# Fitting a nanobody to a stress-response barrel protein

A surface that mixes oily rings with charged side chains poses a chemical problem: a binder must cover the rings without stranding polar groups away from water. The stress-response A/B barrel domain-containing protein from Thermosporothrix presented such a surface.

Target sequence: MIIHLALYRFFPEVSEEQRTACIRELEASTERTGLVAWFTGGRHLALPADEPVQQFIYDYAALWGFTDQQALEAFSIHPAMKQWVATFVRPFVEKLAIANFKDGLSQSKEEGAWACLLRGNEY

Starting nanobody: QVQLQESGGGLVQPGGSLRLSCAASGSIFSDYVLGWYRQPPGKQREWVATISVEGNTVYADSVKGRFAISRDNAKNTVYLQMNDLKPEDTAVYYCNAVSRKTRSWGQGTQVTVSS

The two are predicted to dock like this:
């Protein structure tokens, strides 16, 4: 399983209705591709610990699961996703962070050493 | 830098139609994402519609199916076609233009739907 992570910070003037429309259309565009095994996202949960690190706080996180790298590559150039990016990211998103990585739980038996280690020694 | 001027506001009866225009000067409009917003009496400004550089549109739920945003890059103009107008559509309507570097607003045009 390959995970595509995106973190979005909106410009301060972007309203809650605009943010909601952006997120709703992301979900719809994700579905239209037919390339995604699963999707989840969430708004930032404000914590007191945020105070000293405000410049690193993002407003919304999105995670997409892909069965293989070919699906992720096709997703990244899919017309539905390009259209969503052009409509919402350019005008509303101040900062964007992206990471692509393999899910440790979806790795082979050998790559599942973390799970074995945790079960075997209670750590 | 882009300067924006709205026009086409006025008084209209419920169920009527009105077309707003917003003309730009000072920059090429084709590189901008364009939008319409409105401020009802005594309320905060609220989003109405957005049109991307490529012409993709998105609408607030309250106007979906009744309003249509469009752009004419040759004329540096964005339009809002408003159909089936209701008293709750009464507001000052503002256009908005967004590029990578700048965000600009018009001065607004009054739309009044009187019953």
């Amino acid at each position: 399983m390959i995970i595509h992570l995106a973190l979005y910070r909106f410009f301060p003037e972007v309203s809650e209705e605009q943010r909601t429309a952006c997120i709703r259309e992301l979900e719809a565009s994700t579905e239209r591709t037919g390339l995604v095994a699963w999707f989840t996202g969430g708004r930032h949960l404000a914590l007191p610990a945020d105070e000293p690190v405000q410049q690193f706080i993002y407003d919304y996180a999105a995670l997409w699961g892909f069965t293989d790298q070919q699906a992720l590559e096709a997703f990244s150039i899919h017309p539905a996703m390009k259209q969503w990016v052009a409509t919402f990211v350019r005008p509303f998103v101040e900062k964007l962070a992206i990471a692509n990585f393999k899910d440790g739980l979806s790795q082979s038996k050998e790559e599942g050493a973390w799970a074995c280690l945790l079960r075997g020694n209670e750590y | 830098q882009v300067q924006l001027q709205e026009s086409g506001g006025g008084l209209v009866q419920p169920g009527g139609s009105l077309r707003l225009s917003c003309a730009a000067s000072g920059s090429i409009f084709s590189d901008y994402v364009l939008g319409w917003y409105r401020q009802p009496p005594g309320k905060q400004r609220e989003w109405v519609a957005t049109i991307s550089v490529e012409g993709n549109t998105v609408y607030a739920d309250s106007v979906k199916g009744r309003f249509a945003i469009s752009r004419d890059n040759a004329k540096n103009t964005v339009y809002l076609q408003m159909n089936d107008l209701k008293p709750e559509d009464t507001a000052v309507y503002y256009c908005n233009a967004v590029s990578r570097k700048t965000r600009s607003w018009g001065q607004g045009t009054q739309v009044t739907v009187s019953s």

Every verdict on binding here came from a prediction of the interface, with structures and outcomes computed rather than measured. Each design was made from, and compared with, the best so far, called the working design. Residues are numbered sequentially along each chain, not by an antibody scheme.

## CDR3 and the target's loops

Val53Thr/Lys101Gly/Arg103Phe was strongly favored by the calculation. The starting nanobody had no reliable placement, but now Phe103, in the binding loop CDR3, lay against the target's Phe11, Glu13 and Phe92. Gly101 grazed the target's Phe11, while Thr53 in CDR2 made no lasting contact. Trading two long cations for a glycine and a ring plausibly suited this aromatic patch, though no replacement was tested alone. All three entered the working design.

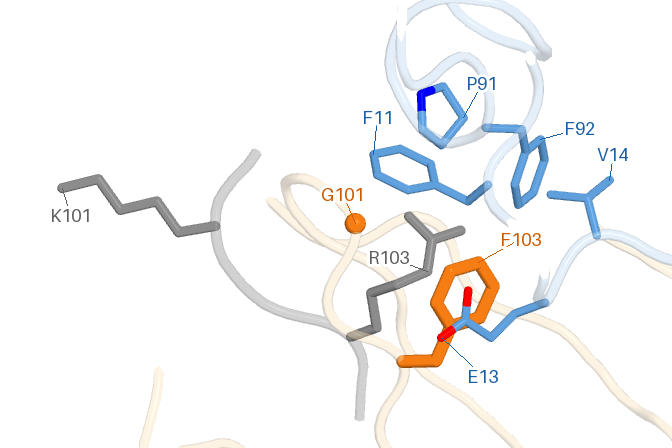
Arg103Phe and Lys101Gly near target Phe11, Glu13 and Phe92, with old side chains gray, new ones orange and target residues blue. Throughout, dashed lines are the polar contacts of just the one model drawn; only those that persist from model to model count as bonds in the text.

The calculation heavily disfavored Val58Glu/Arg100Ser/Phe103Thr. Val58 in CDR2 had rested on the target's Phe88, and Phe103 on the aromatic patch, whereas Arg100 had no steady partner. The variant could not be placed reliably, perhaps because it put a charge beside one hydrophobic spot and withdrew a ring from another.

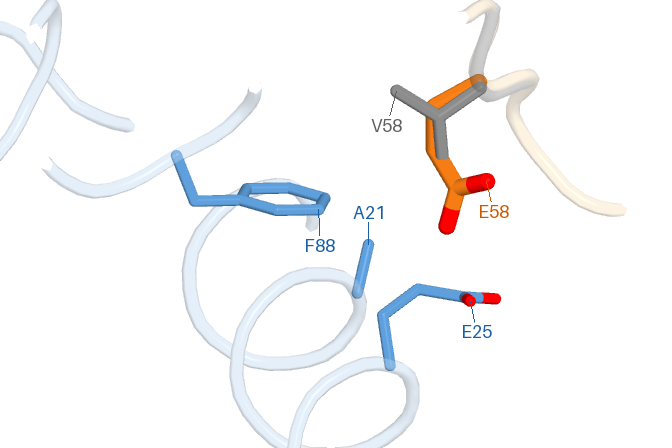
Val58Glu laid onto the earlier design's pose, beside target Ala21, Glu25 and Phe88.

Asp31Ile/Glu54Asp/Gly101Lys was also disfavored by a wide margin, and no dependable complex emerged. Asp31 in CDR1 had made no steady contact, but Glu54 in CDR2 had formed a salt bridge with the target's Arg90. The shorter aspartate may have reached it less well, while lysine restored bulk beside the target's Phe11.

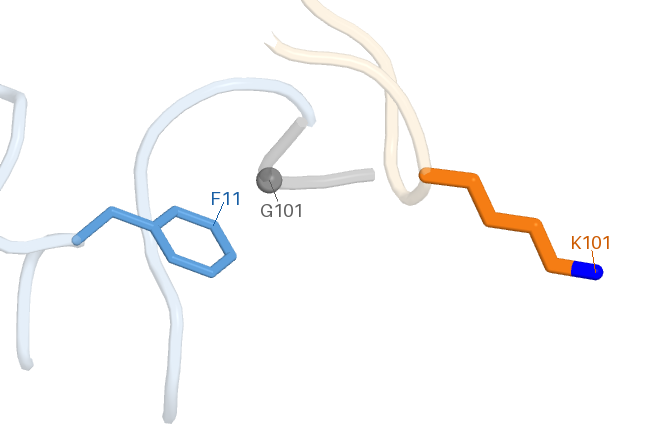
Gly101Lys overlaid on the earlier design's pose, next to target Phe11.

## The CDRs where helix meets loop

Val33Phe/Asn56Pro/Arg100Gln came out strongly disfavored. Val33 in CDR1 had nestled against the target's Pro91 and Phe92, and Asn56 in CDR2 had hydrogen-bonded to the target's helical Gln83. The model no longer settled on a placement. Phenylalanine may have been too large, and proline both lacks a polar side chain and restricts the backbone.

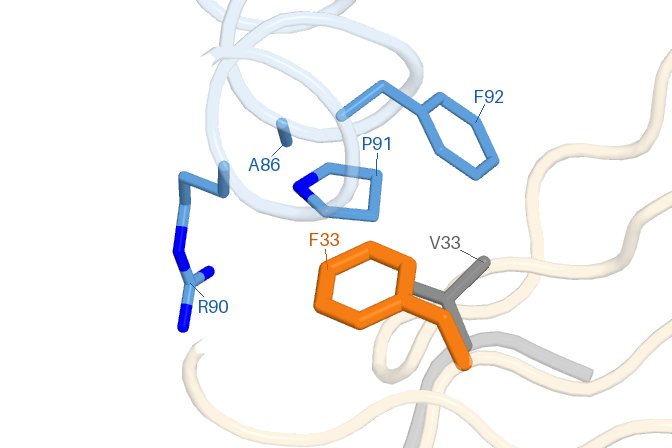
Val33Phe among target Ala86, Arg90, Pro91 and Phe92.

With Thr50Ile/Glu54Ser/Asn56Arg, the design was again sharply disfavored and had no clear docking geometry. These CDR2 positions had supplied packing against the target's Phe92, the salt bridge to its Arg90 and the hydrogen bond to its Gln83. Removing an acid and adding a base near a target arginine could have hurt, as could the bulkier isoleucine.

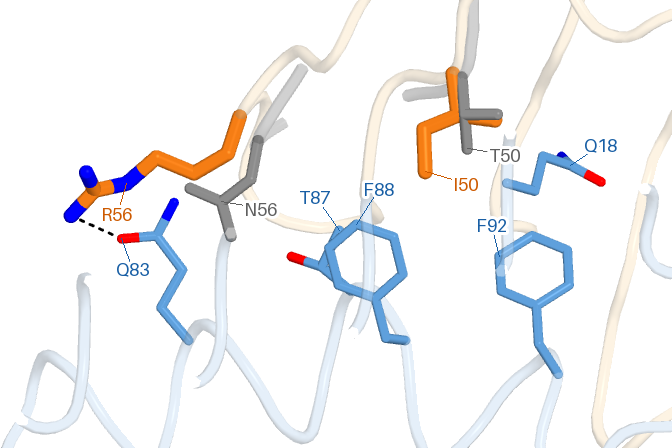
Asn56Arg and Thr50Ile with target Gln83, Thr87, Phe88 and Phe92.

Thr53Ser/Gly101Arg/Phe103Ala was heavily disfavored by the calculation, leaving the nanobody's position uncertain. Thr53 had no steady contact to lose, so the CDR3 replacements were the likelier cause. Alanine removed the ring that had covered the target's Phe11 and Phe92, and arginine added a long, charged chain nearby.

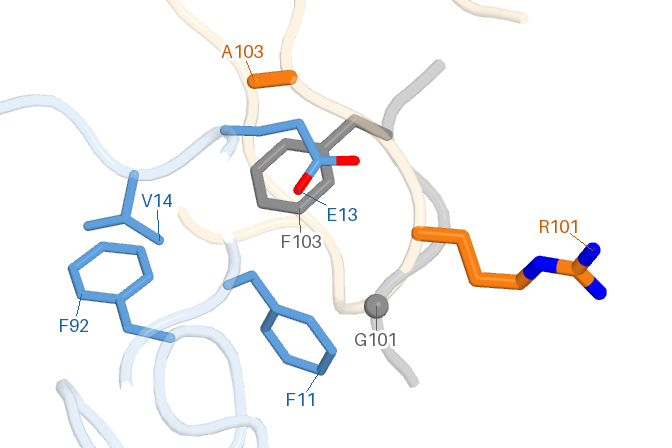
Phe103Ala and Gly101Arg facing target Phe11, Glu13 and Phe92.

The calculation strongly disfavored Val33Tyr/Val58Ala/Phe103Tyr. All three original side chains had leaned on target phenylalanines, and the variant lacked a credible pose. Tyr103 kept a ring but added a hydroxyl, which is costly to bury unpaired. Enlarging Val33 or trimming Val58 could equally have been responsible.

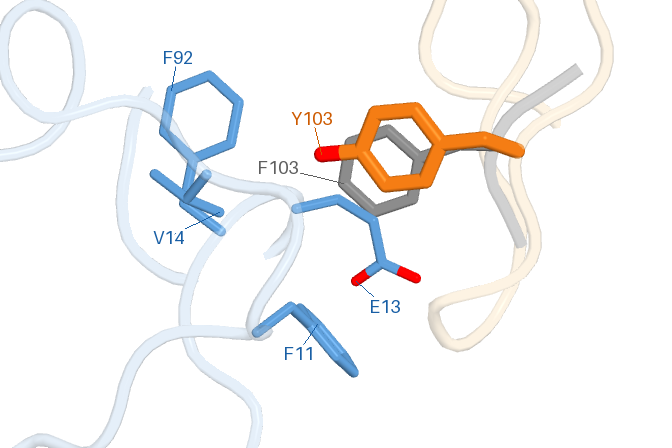
Phe103Tyr alongside target Phe11, Glu13, Val14 and Phe92.

## CDR2 at the helices and the CDR3 backbone

Gly55Ser/Asn56His/Ser99Glu was favored by a wide margin. Where Asn56 had reached only the target's Gln83, His56 hydrogen-bonded to its Glu25 and Gln83 and packed against both, as well as its Thr87. Histidine offers two ring nitrogens and a flat face, which plausibly suited this polar spot.

Neither Ser55 nor Glu99 held a steady contact, like their predecessors, though either may have acted indirectly. Elsewhere, Gly101 gained a backbone-to-backbone hydrogen bond with the target's Pro91, and Glu54 lost its salt bridge to the target's Arg90. This became the working design.

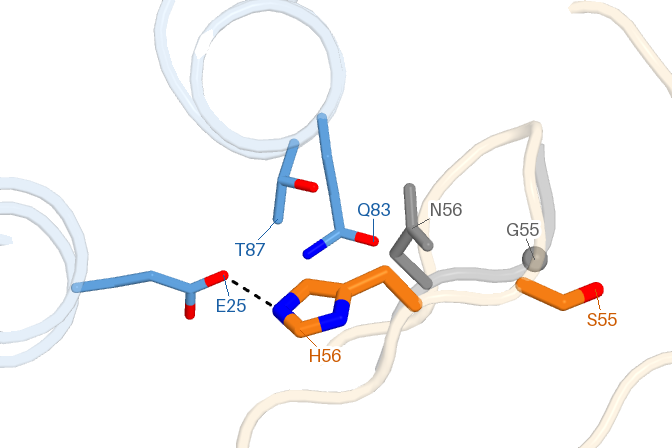
Asn56His and Gly55Ser near target Glu25, Gln83 and Thr87.

Val58Leu/Val98Ile/Gly101Pro was sharply disfavored, with no trustworthy placement. Val58 had met the target's Phe88, and Val98 in CDR3 its Pro91 and Phe92, so even one extra carbon at each might have caused crowding. Proline also lacks a backbone amide hydrogen, which Gly101 presumably donated to the target's Pro91.

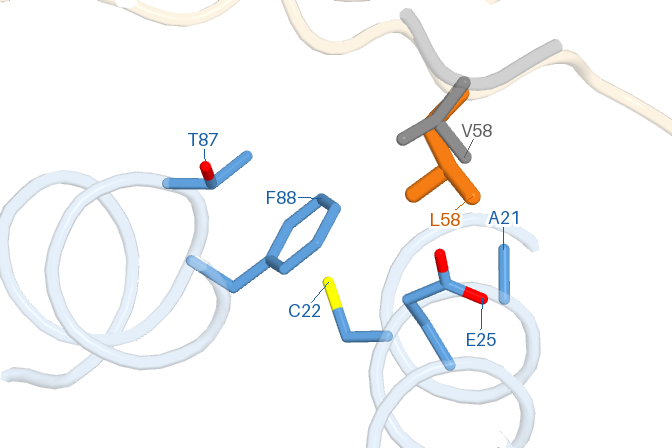
Val58Leu beside target Ala21, Cys22, Glu25 and Phe88.

Ser52Gly/Arg100Asn/Gly101Leu proved strongly disfavored too. Ser52 in CDR2 had sat against the target's Thr87, and Arg100 by now brushed its Phe11, Arg90, Pro91 and Val93. No reliable complex remained. Glycine may have loosened CDR2, while leucine may have hindered CDR3's close backbone approach.

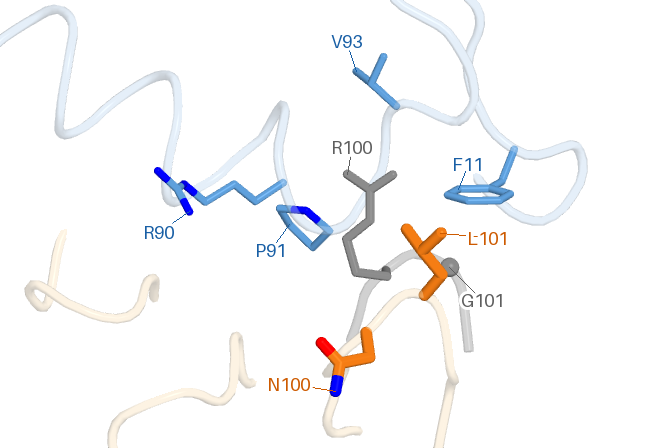
Gly101Leu and Arg100Asn with target Phe11, Arg90, Pro91 and Val93.

The calculation disfavored Arg100Leu/Gly101Ala/Phe103Gln by a large margin and could not dock it convincingly. Polar glutamine replaced the ring that had lain on the target's Glu13 and Phe92. Alanine added only a methyl group beside the backbone hydrogen bond, and whether that alone mattered could not be separated out.

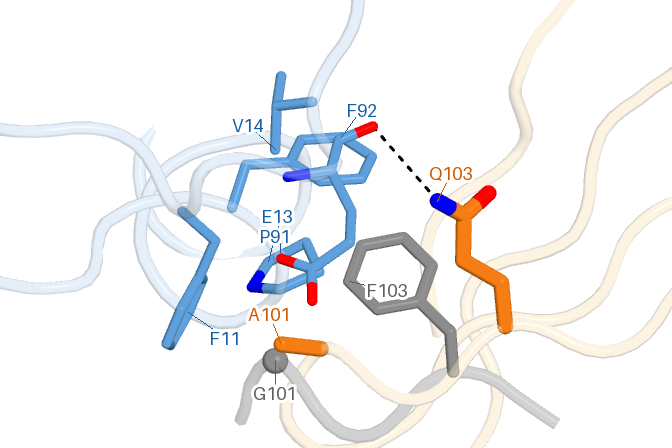
Phe103Gln and Gly101Ala opposite target Phe11, Glu13, Pro91 and Phe92.

His56Asn/Gly101Lys/Phe103Arg, which restored three starting residues, was heavily disfavored. Here a pose survived. Asn56 held only the target's Gln83, and Lys101 made no steady contact. Arg103 packed against the target's Phe11 and Glu13, formed a salt bridge with the latter and hydrogen-bonded to the backbone of its Pro91. Yet binder positions 33, 50, 98 and 103 all lost their packing on the target's Phe92. The new polar contacts apparently did not make up for these losses.

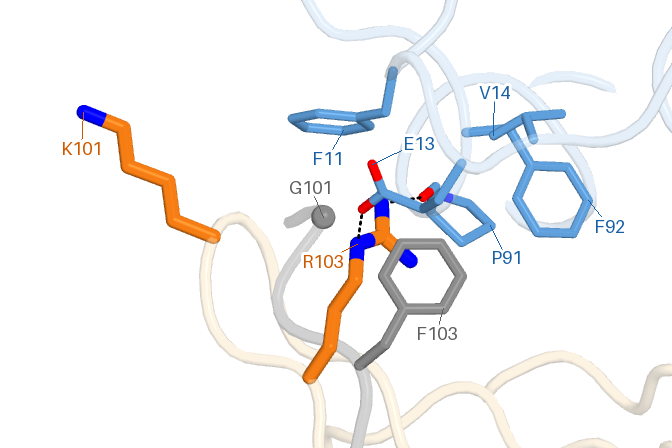
Phe103Arg and Gly101Lys near target Phe11, Glu13, Pro91 and Phe92.

## Around the target's Phe88 and Phe92

His56Glu/Val58Trp/Val98Asp was strongly disfavored by the calculation and had no settled pose. Each replacement offered a possible reason. Glutamate put an acid where histidine had bonded to the target's Glu25, tryptophan added great bulk at its Phe88, and aspartate brought charge to its nonpolar Pro91 and Phe92.

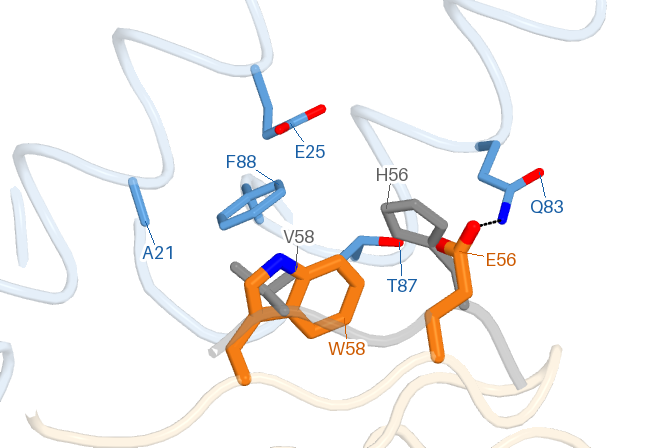
His56Glu and Val58Trp beside target Glu25, Gln83, Thr87 and Phe88.

Val33Thr/Ser52Pro/Val98Leu came out sharply disfavored, again without a dependable placement. Both valines had pressed on the target's Pro91 and Phe92. Threonine kept roughly the shape but added polarity, while leucine kept the oiliness but changed the shape. Either may have spoiled the fit, or proline may have distorted CDR2 beside the target's Thr87.

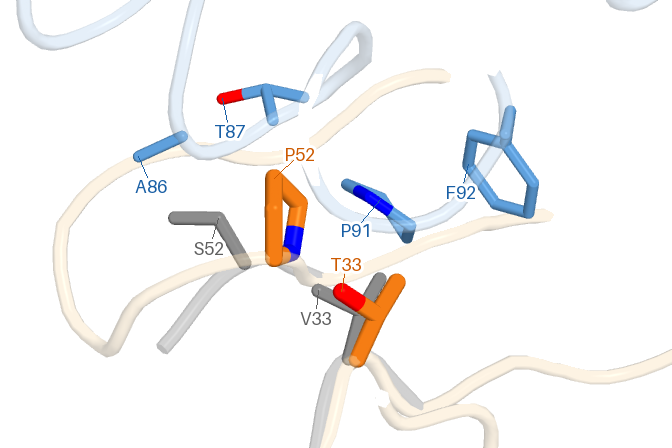
Ser52Pro and Val33Thr laid onto the earlier design's pose, with target Thr87, Pro91 and Phe92.

The calculation heavily disfavored Thr50Ser/Val98Thr/Gly101Arg, although it still placed the nanobody. Thr98 kept valine's contacts with the target's Pro91 and Phe92, but Ser50 left that phenylalanine and only skimmed the target's Thr87. Arg101 lay on the target's Phe11 without the backbone bond. Further losses included Val33 against the target's Phe92, Ser52 against its Thr87 and the His56 hydrogen bond to its Glu25, suggesting that the whole interface had shifted.

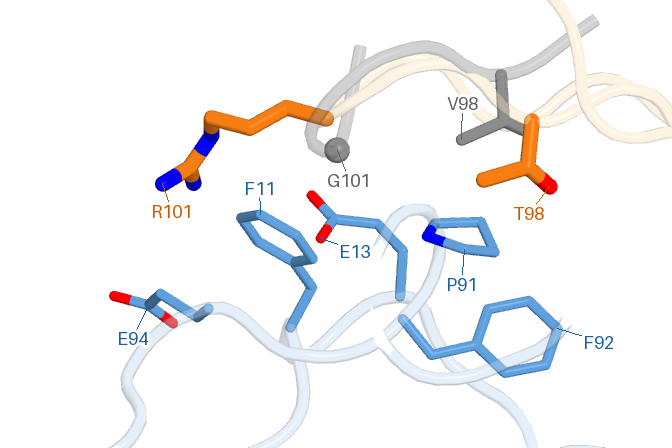
Val98Thr and Gly101Arg among target Phe11, Glu13, Pro91 and Phe92.

Arg100Gly/Gly101Asn/Phe103Leu was disfavored by a wide margin and yielded no convincing complex. Leucine was hydrophobic but lacked the flat face that had met the target's Glu13 and Phe92. Moving the glycine one position earlier also removed Arg100's light contacts and may have disturbed the backbone bond to the target's Pro91.

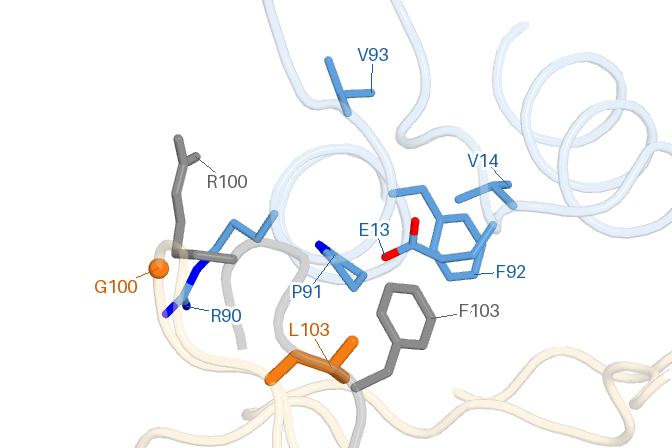
Phe103Leu and Arg100Gly with target Glu13, Arg90, Pro91 and Phe92.

## The whole interface

The best design carried Val53Thr/Gly55Ser/Asn56His/Ser99Glu/Lys101Gly/Arg103Phe. It was strongly favored over the start, and its interface was predicted with confidence.

Final nanobody: QVQLQESGGGLVQPGGSLRLSCAASGSIFSDYVLGWYRQPPGKQREWVATISTESHTVYADSVKGRFAISRDNAKNTVYLQMNDLKPEDTAVYYCNAVERGTFSWGQGTQVTVSS

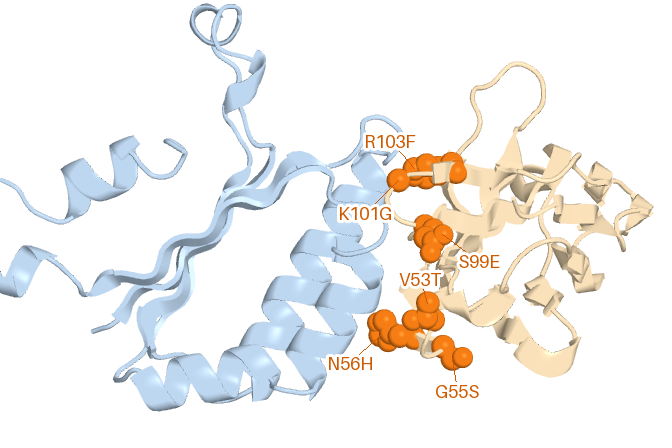
The final complex, with the target pale blue, the binder pale orange and side chains that differ from the start as orange spheres.

The unchanged framework also took part. Its Tyr37 hydrogen-bonded to the target's Gln18, and its Trp47 lay across the target's Glu17, Gln18 and Ala21. Binder Asp61 formed a salt bridge with target Arg24 and a backbone hydrogen bond to target Glu17. Like charges also sat close together, with binder Asp61 near target Glu17 and binder Lys64 near target Arg24.

Overall, the predictions favored a binder that surrounded the target's Phe92 with an aromatic Phe103 and compact Val33, Thr50 and Val98. Against the target's helices, they favored a modest hydrophobic Val58, a small Ser52 and a hydrogen-bonding ring at His56. At binder position 101 they favored glycine, whose backbone reached the target's Pro91.

Because replacements always came in groups, these preferences remained inferences. The calculation disfavored designs that added a side chain at binder position 101, replaced Phe103, resized the contacting valines or made them polar, or put proline at a contact position.